Side-chain replacements in a nanobody against an actinomycete carrier domain

The target is a carrier domain-containing protein from Actinomycetes.

Target sequence: MSTAPADVEQTIREFLTRVEKLPEALTPDLPLYADGIGLDSLETAELSAILEDDHGTDPFQGDELPQTVGDILSFYAA

Starting nanobody, numbered sequentially along the chain: QVQLQESGGGLVQAGGSLRLSCAASGSTLSTYAVGWYRQAPGKEREFVAGILWNGRTHYADSVKGRFTISRDNDTVYLQMNSLKPEDTAVYYCAARQFGRPYSYYGPLYWGQGTQVTVSS

Computed backbone of the complex, before any changes:
């Protein structure tokens, strides 16, 4: 169940590159939605599915919705 | 190359229904994430509804309970019920392939759009 943070970060980076939303610096405090990266609902659903497929669990199905890149990384570090 | 074609738009009275279709030429949509977007004159394009390769669906709050996205034999549909004048827009189908292993190079394809006009 544990996944190395660098592997999860790489998954996020590859996805953001594909959807043309990779920022100059991908930092943990970077917001995911309109106040930051700007993921729309389809892109969020796509990332949710990709993370589950790659890393076994889906941080978007938990009690608290991730708000930042760091929220996703912390989910897998626990 | 995937080319998307929307159909099913038209003029309808408020409270009425329309069913939009999105079909691909040159490939199937079964492994695609497919979304419907709309753009009214003078406004930015907005997400309406999406369906993923695993069948999961997602909706904008403004259309929940009124619109239903579905897929049948690689055609994606948007059933629009209880239409309102503010639903008037050009509706676009967009699709991105997510193959195994997570295709690096599935670009987002866009259709040409279909006009939906809801009169009061």

All structures and binding effects described here were computed, and none was measured.

1. R56G and R96L together greatly weakened predicted binding relative to the starting design, the initial baseline. In CDR2, Arg56 had donated a hydrogen bond to the target's Ser48, while Arg96 in CDR3 had lain against the target's Val19 and formed a salt bridge with Glu46. Neither glycine nor leucine can supply those polar side-chain interactions, and the variant could not be placed reliably on the target. Removing positive charge opposite an acidic surface was a plausible cause, though the loss could not be apportioned between the replacements. The baseline stood.

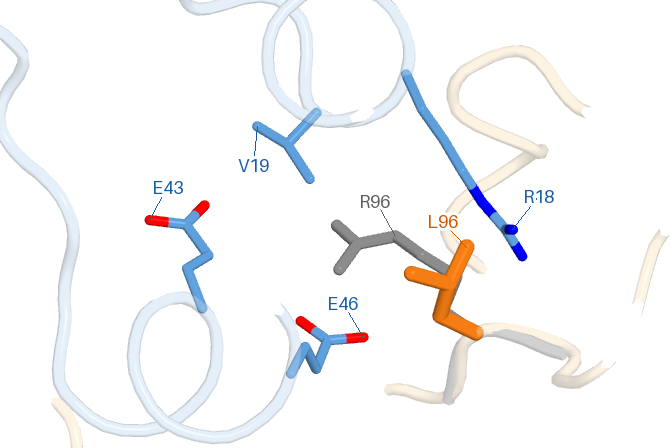
R96L, with the variant laid onto the earlier pose near the target's Arg18, Val19, Glu43 and Glu46, showing the old side chain in gray, the new one in orange and target residues in blue. Here and below, any dashes link polar atoms that lie close in one sampled model; the discussion ignores those that don't recur across predictions.

2. H58I, placed in the baseline, appeared highly favorable to predicted binding. This CDR2 position rested on the target's helical Ala45 both before and after, and the binder's Tyr102 actually lost its hydrogen bond to the target's Asp54, so the contacts alone did not account for the gain. Possibly a nonpolar side chain suited the alanine methyl better than an imidazole, whose nitrogens are costly to shield from water. The variant became the baseline.

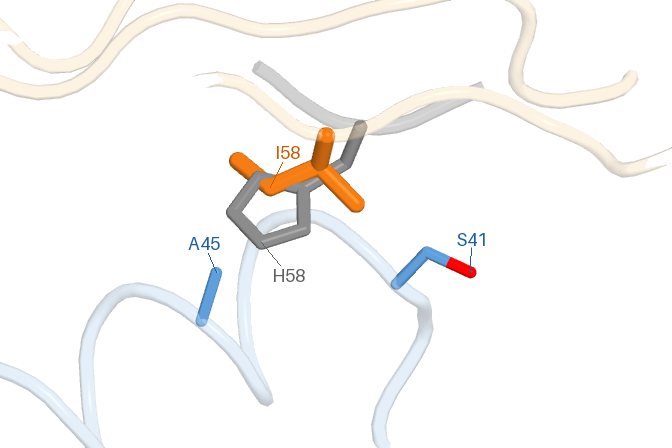
H58I beside the target's Ser41 and Ala45.

3. With G35E and R96K, the binder was predicted to hold the target far less firmly. Gly35 in CDR1 had only grazed the target's Leu42, and no dependable model of the new complex emerged. A glutamate there would presumably bring bulk and charge up against that leucine, in an already acidic neighborhood. Lys96 kept the positive charge but lacked the flat guanidinium with which arginine had engaged the target's Glu46. Either replacement could have been responsible, and neither was kept.

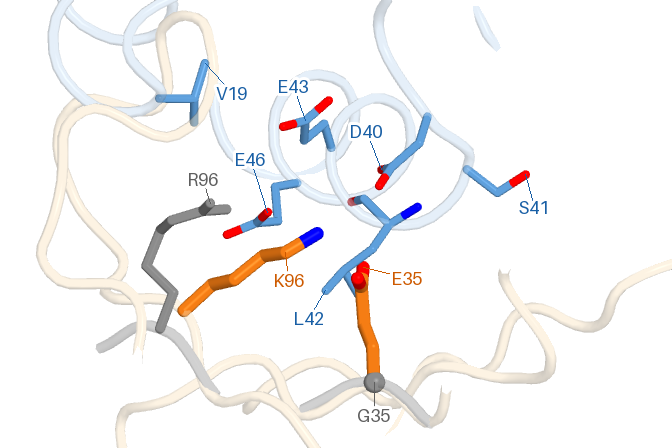
R96K and G35E, with the variant laid onto the earlier pose near the target's Val19, Asp40, Leu42, Glu43 and Glu46.

4. I58F with F98Y left predicted binding essentially unchanged. The larger Phe58 covered the target's Leu42 as well as Ala45, but framework Phe47 lost its own contact with Leu42, as though one ring had taken over from the other. In CDR3, Tyr98 lay on the target's Ile50 just as phenylalanine had. The binder also gained a salt bridge from Arg96 to Glu43, and its Tyr102 met Ile50 and recovered the hydrogen bond to Asp54. These extra contacts brought no net benefit, so the baseline stayed.

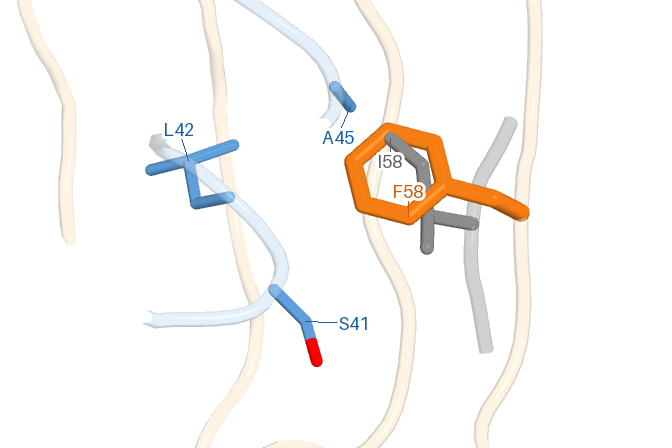
I58F beside the target's Ser41, Leu42 and Ala45.

5. Y105L seemed inconsequential for predicted binding. Tyr105 in CDR3 had packed against the target's Phe15 and Arg18 and hydrogen-bonded to Glu46. Leucine gave up that bond, kept the packing and reached Ile50 too. Elsewhere, the binder's Ser103 gained a hydrogen bond to the target's Asp54, while Arg100 lost its salt bridge to the same residue. The exchanges apparently balanced, suggesting that the tyrosine hydroxyl was dispensable. The replacement was not carried forward.

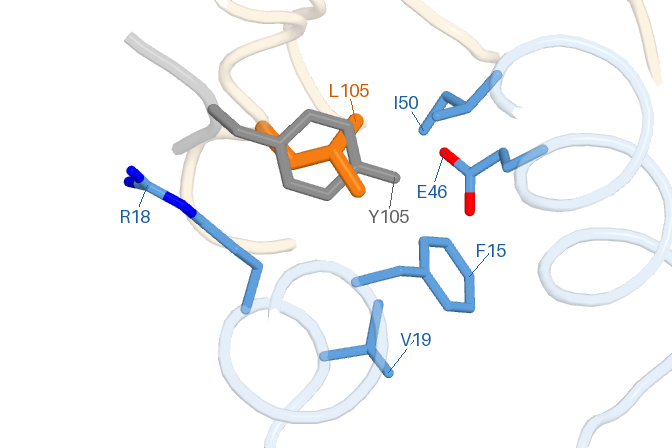
Y105L among the target's Phe15, Arg18, Glu46 and Ile50.

6. With A33L and Y105K, the modelled binder held the target less firmly. Leu33 in CDR1 added the target's Leu42 to the Glu46 contact that alanine had made, and framework Tyr37 also met Leu42. Lys105 abandoned the target's Phe15, Arg18 and Glu46 for a salt bridge with Glu20, while the binder's Arg96 came up against the like-charged Arg18. The new ion pair may have been poor compensation for the packing that tyrosine and leucine had both provided, although crowding by Leu33 could not be excluded. Both replacements were dropped.

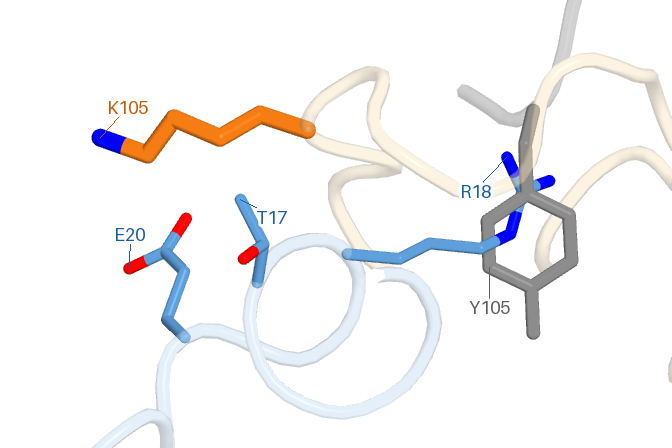
Y105K, with the old binder laid onto the new pose near the target's Thr17, Arg18 and Glu20.

7. V34A and W53V together sharply weakened predicted binding. Val34 in CDR1 had scarcely reached the target's Leu42, whereas Trp53 in CDR2 had spread across Glu46, Ala49 and Ile50 on a target helix. The variant had no trustworthy binding orientation. Valine is much too small to cover the same surface as an indole, which made it the likelier culprit, but shrinking Val34 might also have disturbed the nanobody's own packing. The baseline was retained.

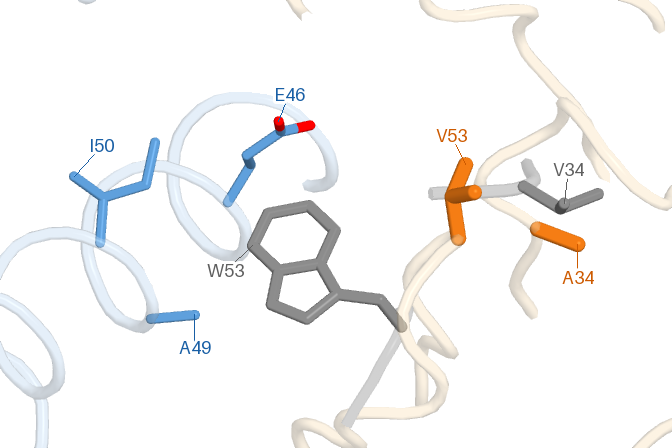
W53V and V34A, shown with the target's Glu46, Ala49 and Ile50.

8. P101G and P107K, introduced together, appeared favorable to predicted binding. Neither CDR3 proline had made a persistent contact, and Lys107 made none either, but the backbone of Gly101 hydrogen-bonded to the target's Glu14. The binder's Ala33 picked up Leu42, and Arg96 gained a salt bridge to Glu43 at the price of approaching Arg18, while Tyr105 left Phe15 and Arg18. Releasing the proline constraints probably let the loop settle differently, though the contribution of each replacement was not isolated. Both entered the new baseline.

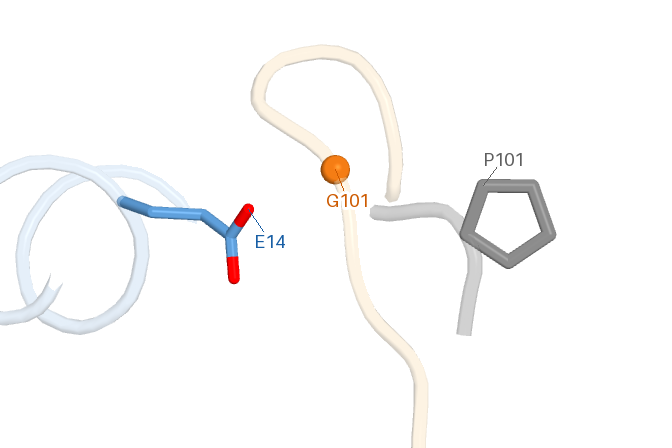
P101G, with the old binder laid onto the new pose beside the target's Glu14.

9. With F98L, the binder was predicted to hold the target less firmly. Phe98 had rested on the target's Ile50, whereas leucine moved to Phe15, Arg18 and Glu46. The neighboring Gln97 lost its backbone hydrogen bond to the target's Arg18, and Ala33 lost Leu42. Even relief of the close approach between the binder's Arg96 and Arg18 did not offset this. An aromatic ring may have supported the loop's arrangement in a way that a branched side chain could not. Phe98 remained in the baseline.

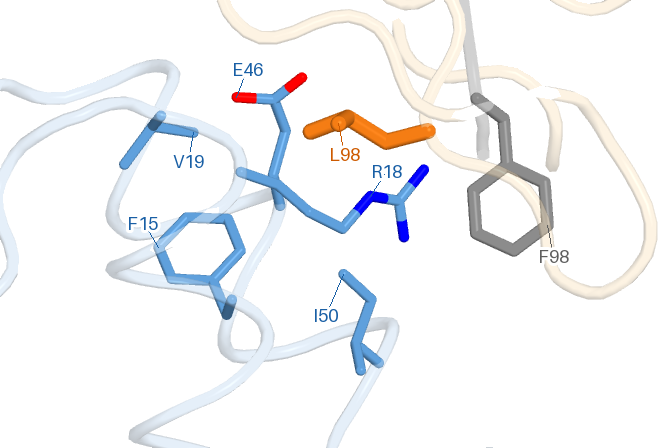
F98L among the target's Phe15, Arg18, Glu46 and Ile50.

10. F98D combined with Y102K weakened predicted binding. Asp98 gave up the target's Ile50 and only brushed Arg18, despite their opposite charges. Tyr102 had by now been lying along a target helix at Gln10, Arg13, Glu14 and Thr17, and lysine found no stable partner there. Between the two sites, the binder lost the Gly99 backbone bond to Arg18 and the Arg100 salt bridges to Glu14 and Asp54. Exchanging both rings for charged groups seemed to loosen this whole stretch of CDR3, and the variant was set aside.

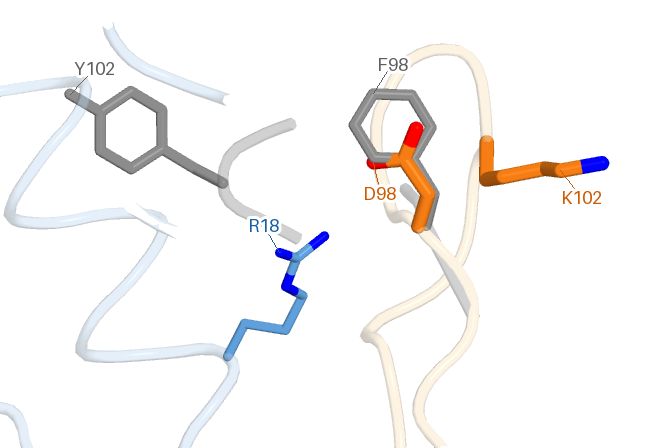
Y102K and F98D, with the old binder laid onto the new pose near the target's Arg18.

11. R56Q on its own appeared unfavorable to predicted binding. In the baseline, Arg56 hydrogen-bonded to the target's Ser48 and formed salt bridges with Glu52 and Asp58. The shorter, neutral glutamine maintained none of these. The binder's Arg100 and Gly101 also lost their hold on Glu14, although Tyr105 gained a hydrogen bond to Glu20. The result suggested that polarity was insufficient at this acidic patch without arginine's charge and reach. Arg56 was kept.

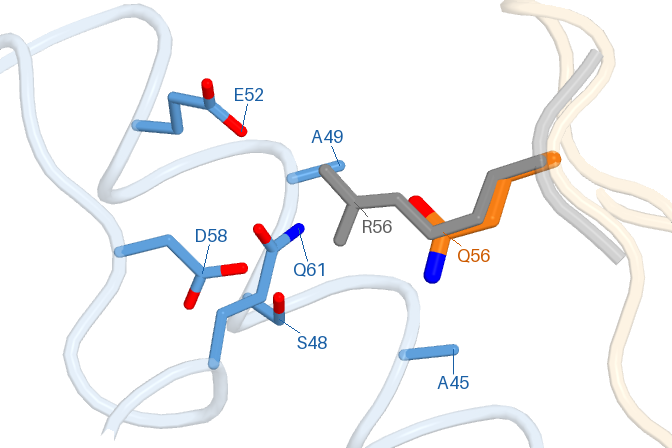
R56Q near the target's Ser48, Glu52 and Asp58.

12. With G101K, the binder's computed hold on the target was less firm. A lysine near the target's Glu14 might have formed a salt bridge, but it made no lasting contact, and the backbone bond that glycine had made was gone. The binder's Arg100 also lost Glu14, and Gln97 lost its bond to Arg18. Since proline had not engaged the target here either, the loop probably depended on glycine's small size or conformational freedom. The baseline was unchanged.

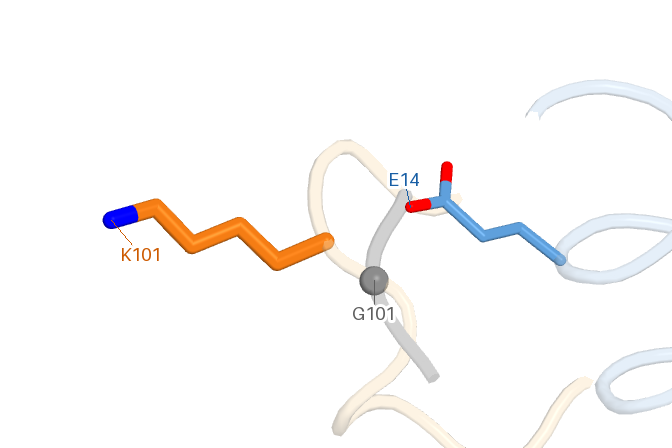
G101K beside the target's Glu14.

13. R56Y weakened predicted binding. Tyrosine settled on the target's Ala45, forfeiting arginine's hydrogen bond to Ser48 and its salt bridges to Glu52 and Asp58. As with glutamine, the binder's Arg100 and Gly101 came away from Glu14, and this time Arg100 gained a salt bridge to Asp53. That two quite different neutral residues both did worse pointed to the positive charge as the valuable feature. The replacement was discarded.

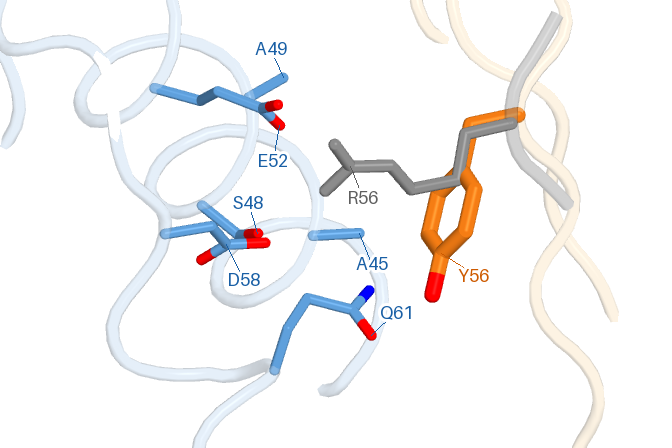
R56Y near the target's Ala45, Ser48, Glu52 and Asp58.

14. W53Y, placed in the baseline, seemed highly unfavorable to predicted binding. Tryptophan had packed against the target's Glu46 and Ile50, but tyrosine merely skimmed Ala49, Ile50 and Asp53. The binder's Arg100 and Gly101 again lost Glu14. This single replacement showed that aromatic character was not enough in the model, and, in line with the valine variant, suggested that the helix surface needed the full breadth of the indole. Trp53 stayed.

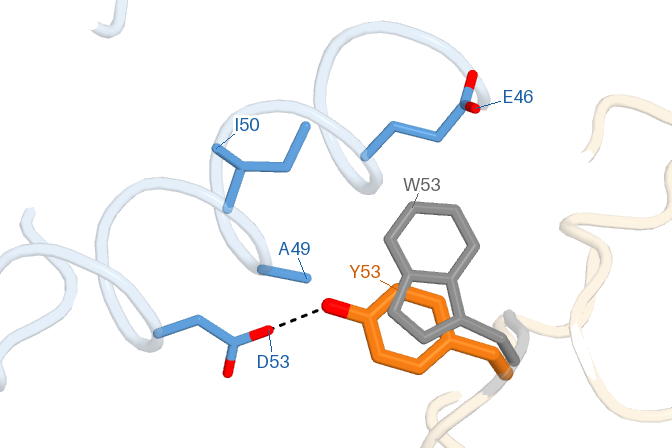
W53Y near the target's Glu46, Ala49, Ile50 and Asp53.

15. With G99K and G101R, the binder was expected to hold the target less firmly. The two glycines had made backbone hydrogen bonds to the target's Arg18 and Glu14, respectively, and neither long basic side chain found a consistent contact. The binder's Arg100 traded Glu14 for Asp53, and Tyr102 also lost Glu14. The effect of G99K could not be separated, but the outcome agreed with G101K in suggesting that close backbone approach mattered more here than added positive charge. Both glycines were retained.

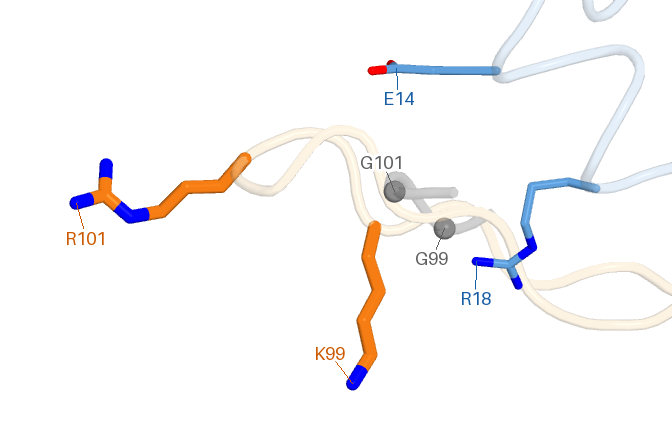
G99K and G101R beside the target's Glu14 and Arg18.

16. F98Y together with Y102F strengthened predicted binding. Where Phe98 had packed on the target's Ile50, tyrosine only lightly touched Arg18, Ile50 and Asp53. Phe102 kept the target's Arg13 and Glu14 but relinquished Gln10 and Thr17. These reduced contacts did not explain the improvement. F98Y had appeared earlier in a neutral variant, but with another partner and a different baseline, so neither replacement could take the credit alone. Both were carried forward.

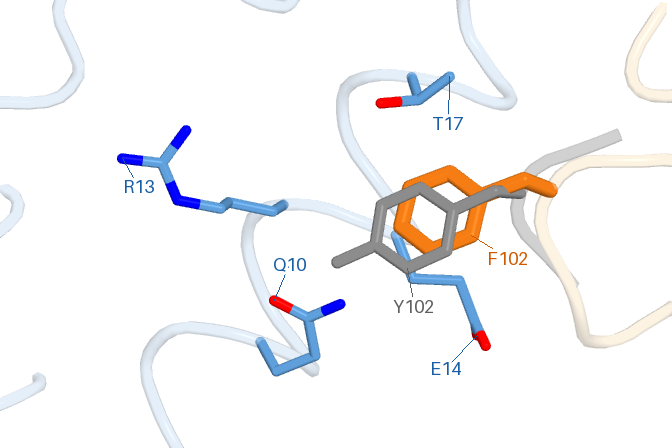
Y102F beside the target's Gln10, Arg13, Glu14 and Thr17.

That last variant was the best overall, carrying H58I, F98Y, P101G, Y102F and P107K. Its interface was modelled with confidence, and its predicted binding was far better than that of the starting design.

Final sequence: QVQLQESGGGLVQAGGSLRLSCAASGSTLSTYAVGWYRQAPGKEREFVAGILWNGRTIYADSVKGRFTISRDNDTVYLQMNSLKPEDTAVYYCAARQYGRGFSYYGKLYWGQGTQVTVSS

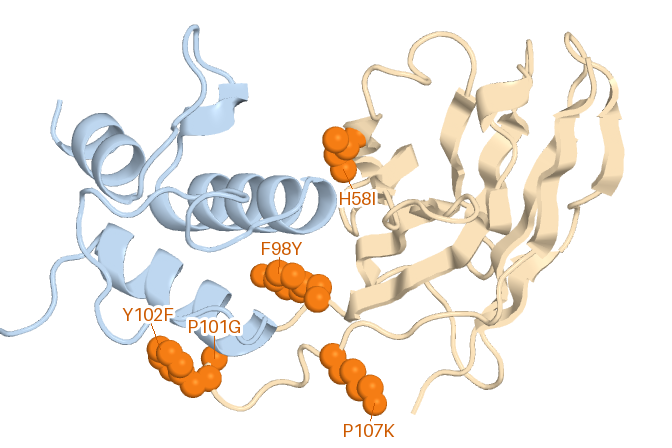
The whole final complex, with the target in pale blue, the binder in pale orange and the side chains that differ from the start as orange spheres.

For this target, the predictions favored nonpolar packing along the helix from Leu42 to Ile50, flanked by well-placed arginines. On the binder, that meant tryptophan at 53 over the target's Glu46 and Ile50, a hydrophobic residue such as isoleucine at 58 over Ala45, and arginine at 56 reaching Ser48 and Asp58. Arg96, facing Glu43 and Glu46, also looked worth keeping, although it was never replaced alone. Ala33, Tyr37, Phe47 and Leu52 of the binder completed this side of the interface.

In CDR3, the predictions favored aromatic rings at 98 and 102 and glycines at 99 and 101, whose backbones bonded to the target's Arg18 and Glu14, with Arg100 between them pairing with Glu14 and Asp54. They argued against shrinking Trp53, neutralizing Arg56, or putting charged side chains in place of those rings and glycines. Acidic as the target is, positive charge was favored where it reached a partner without disrupting the packing or backbone contacts around it.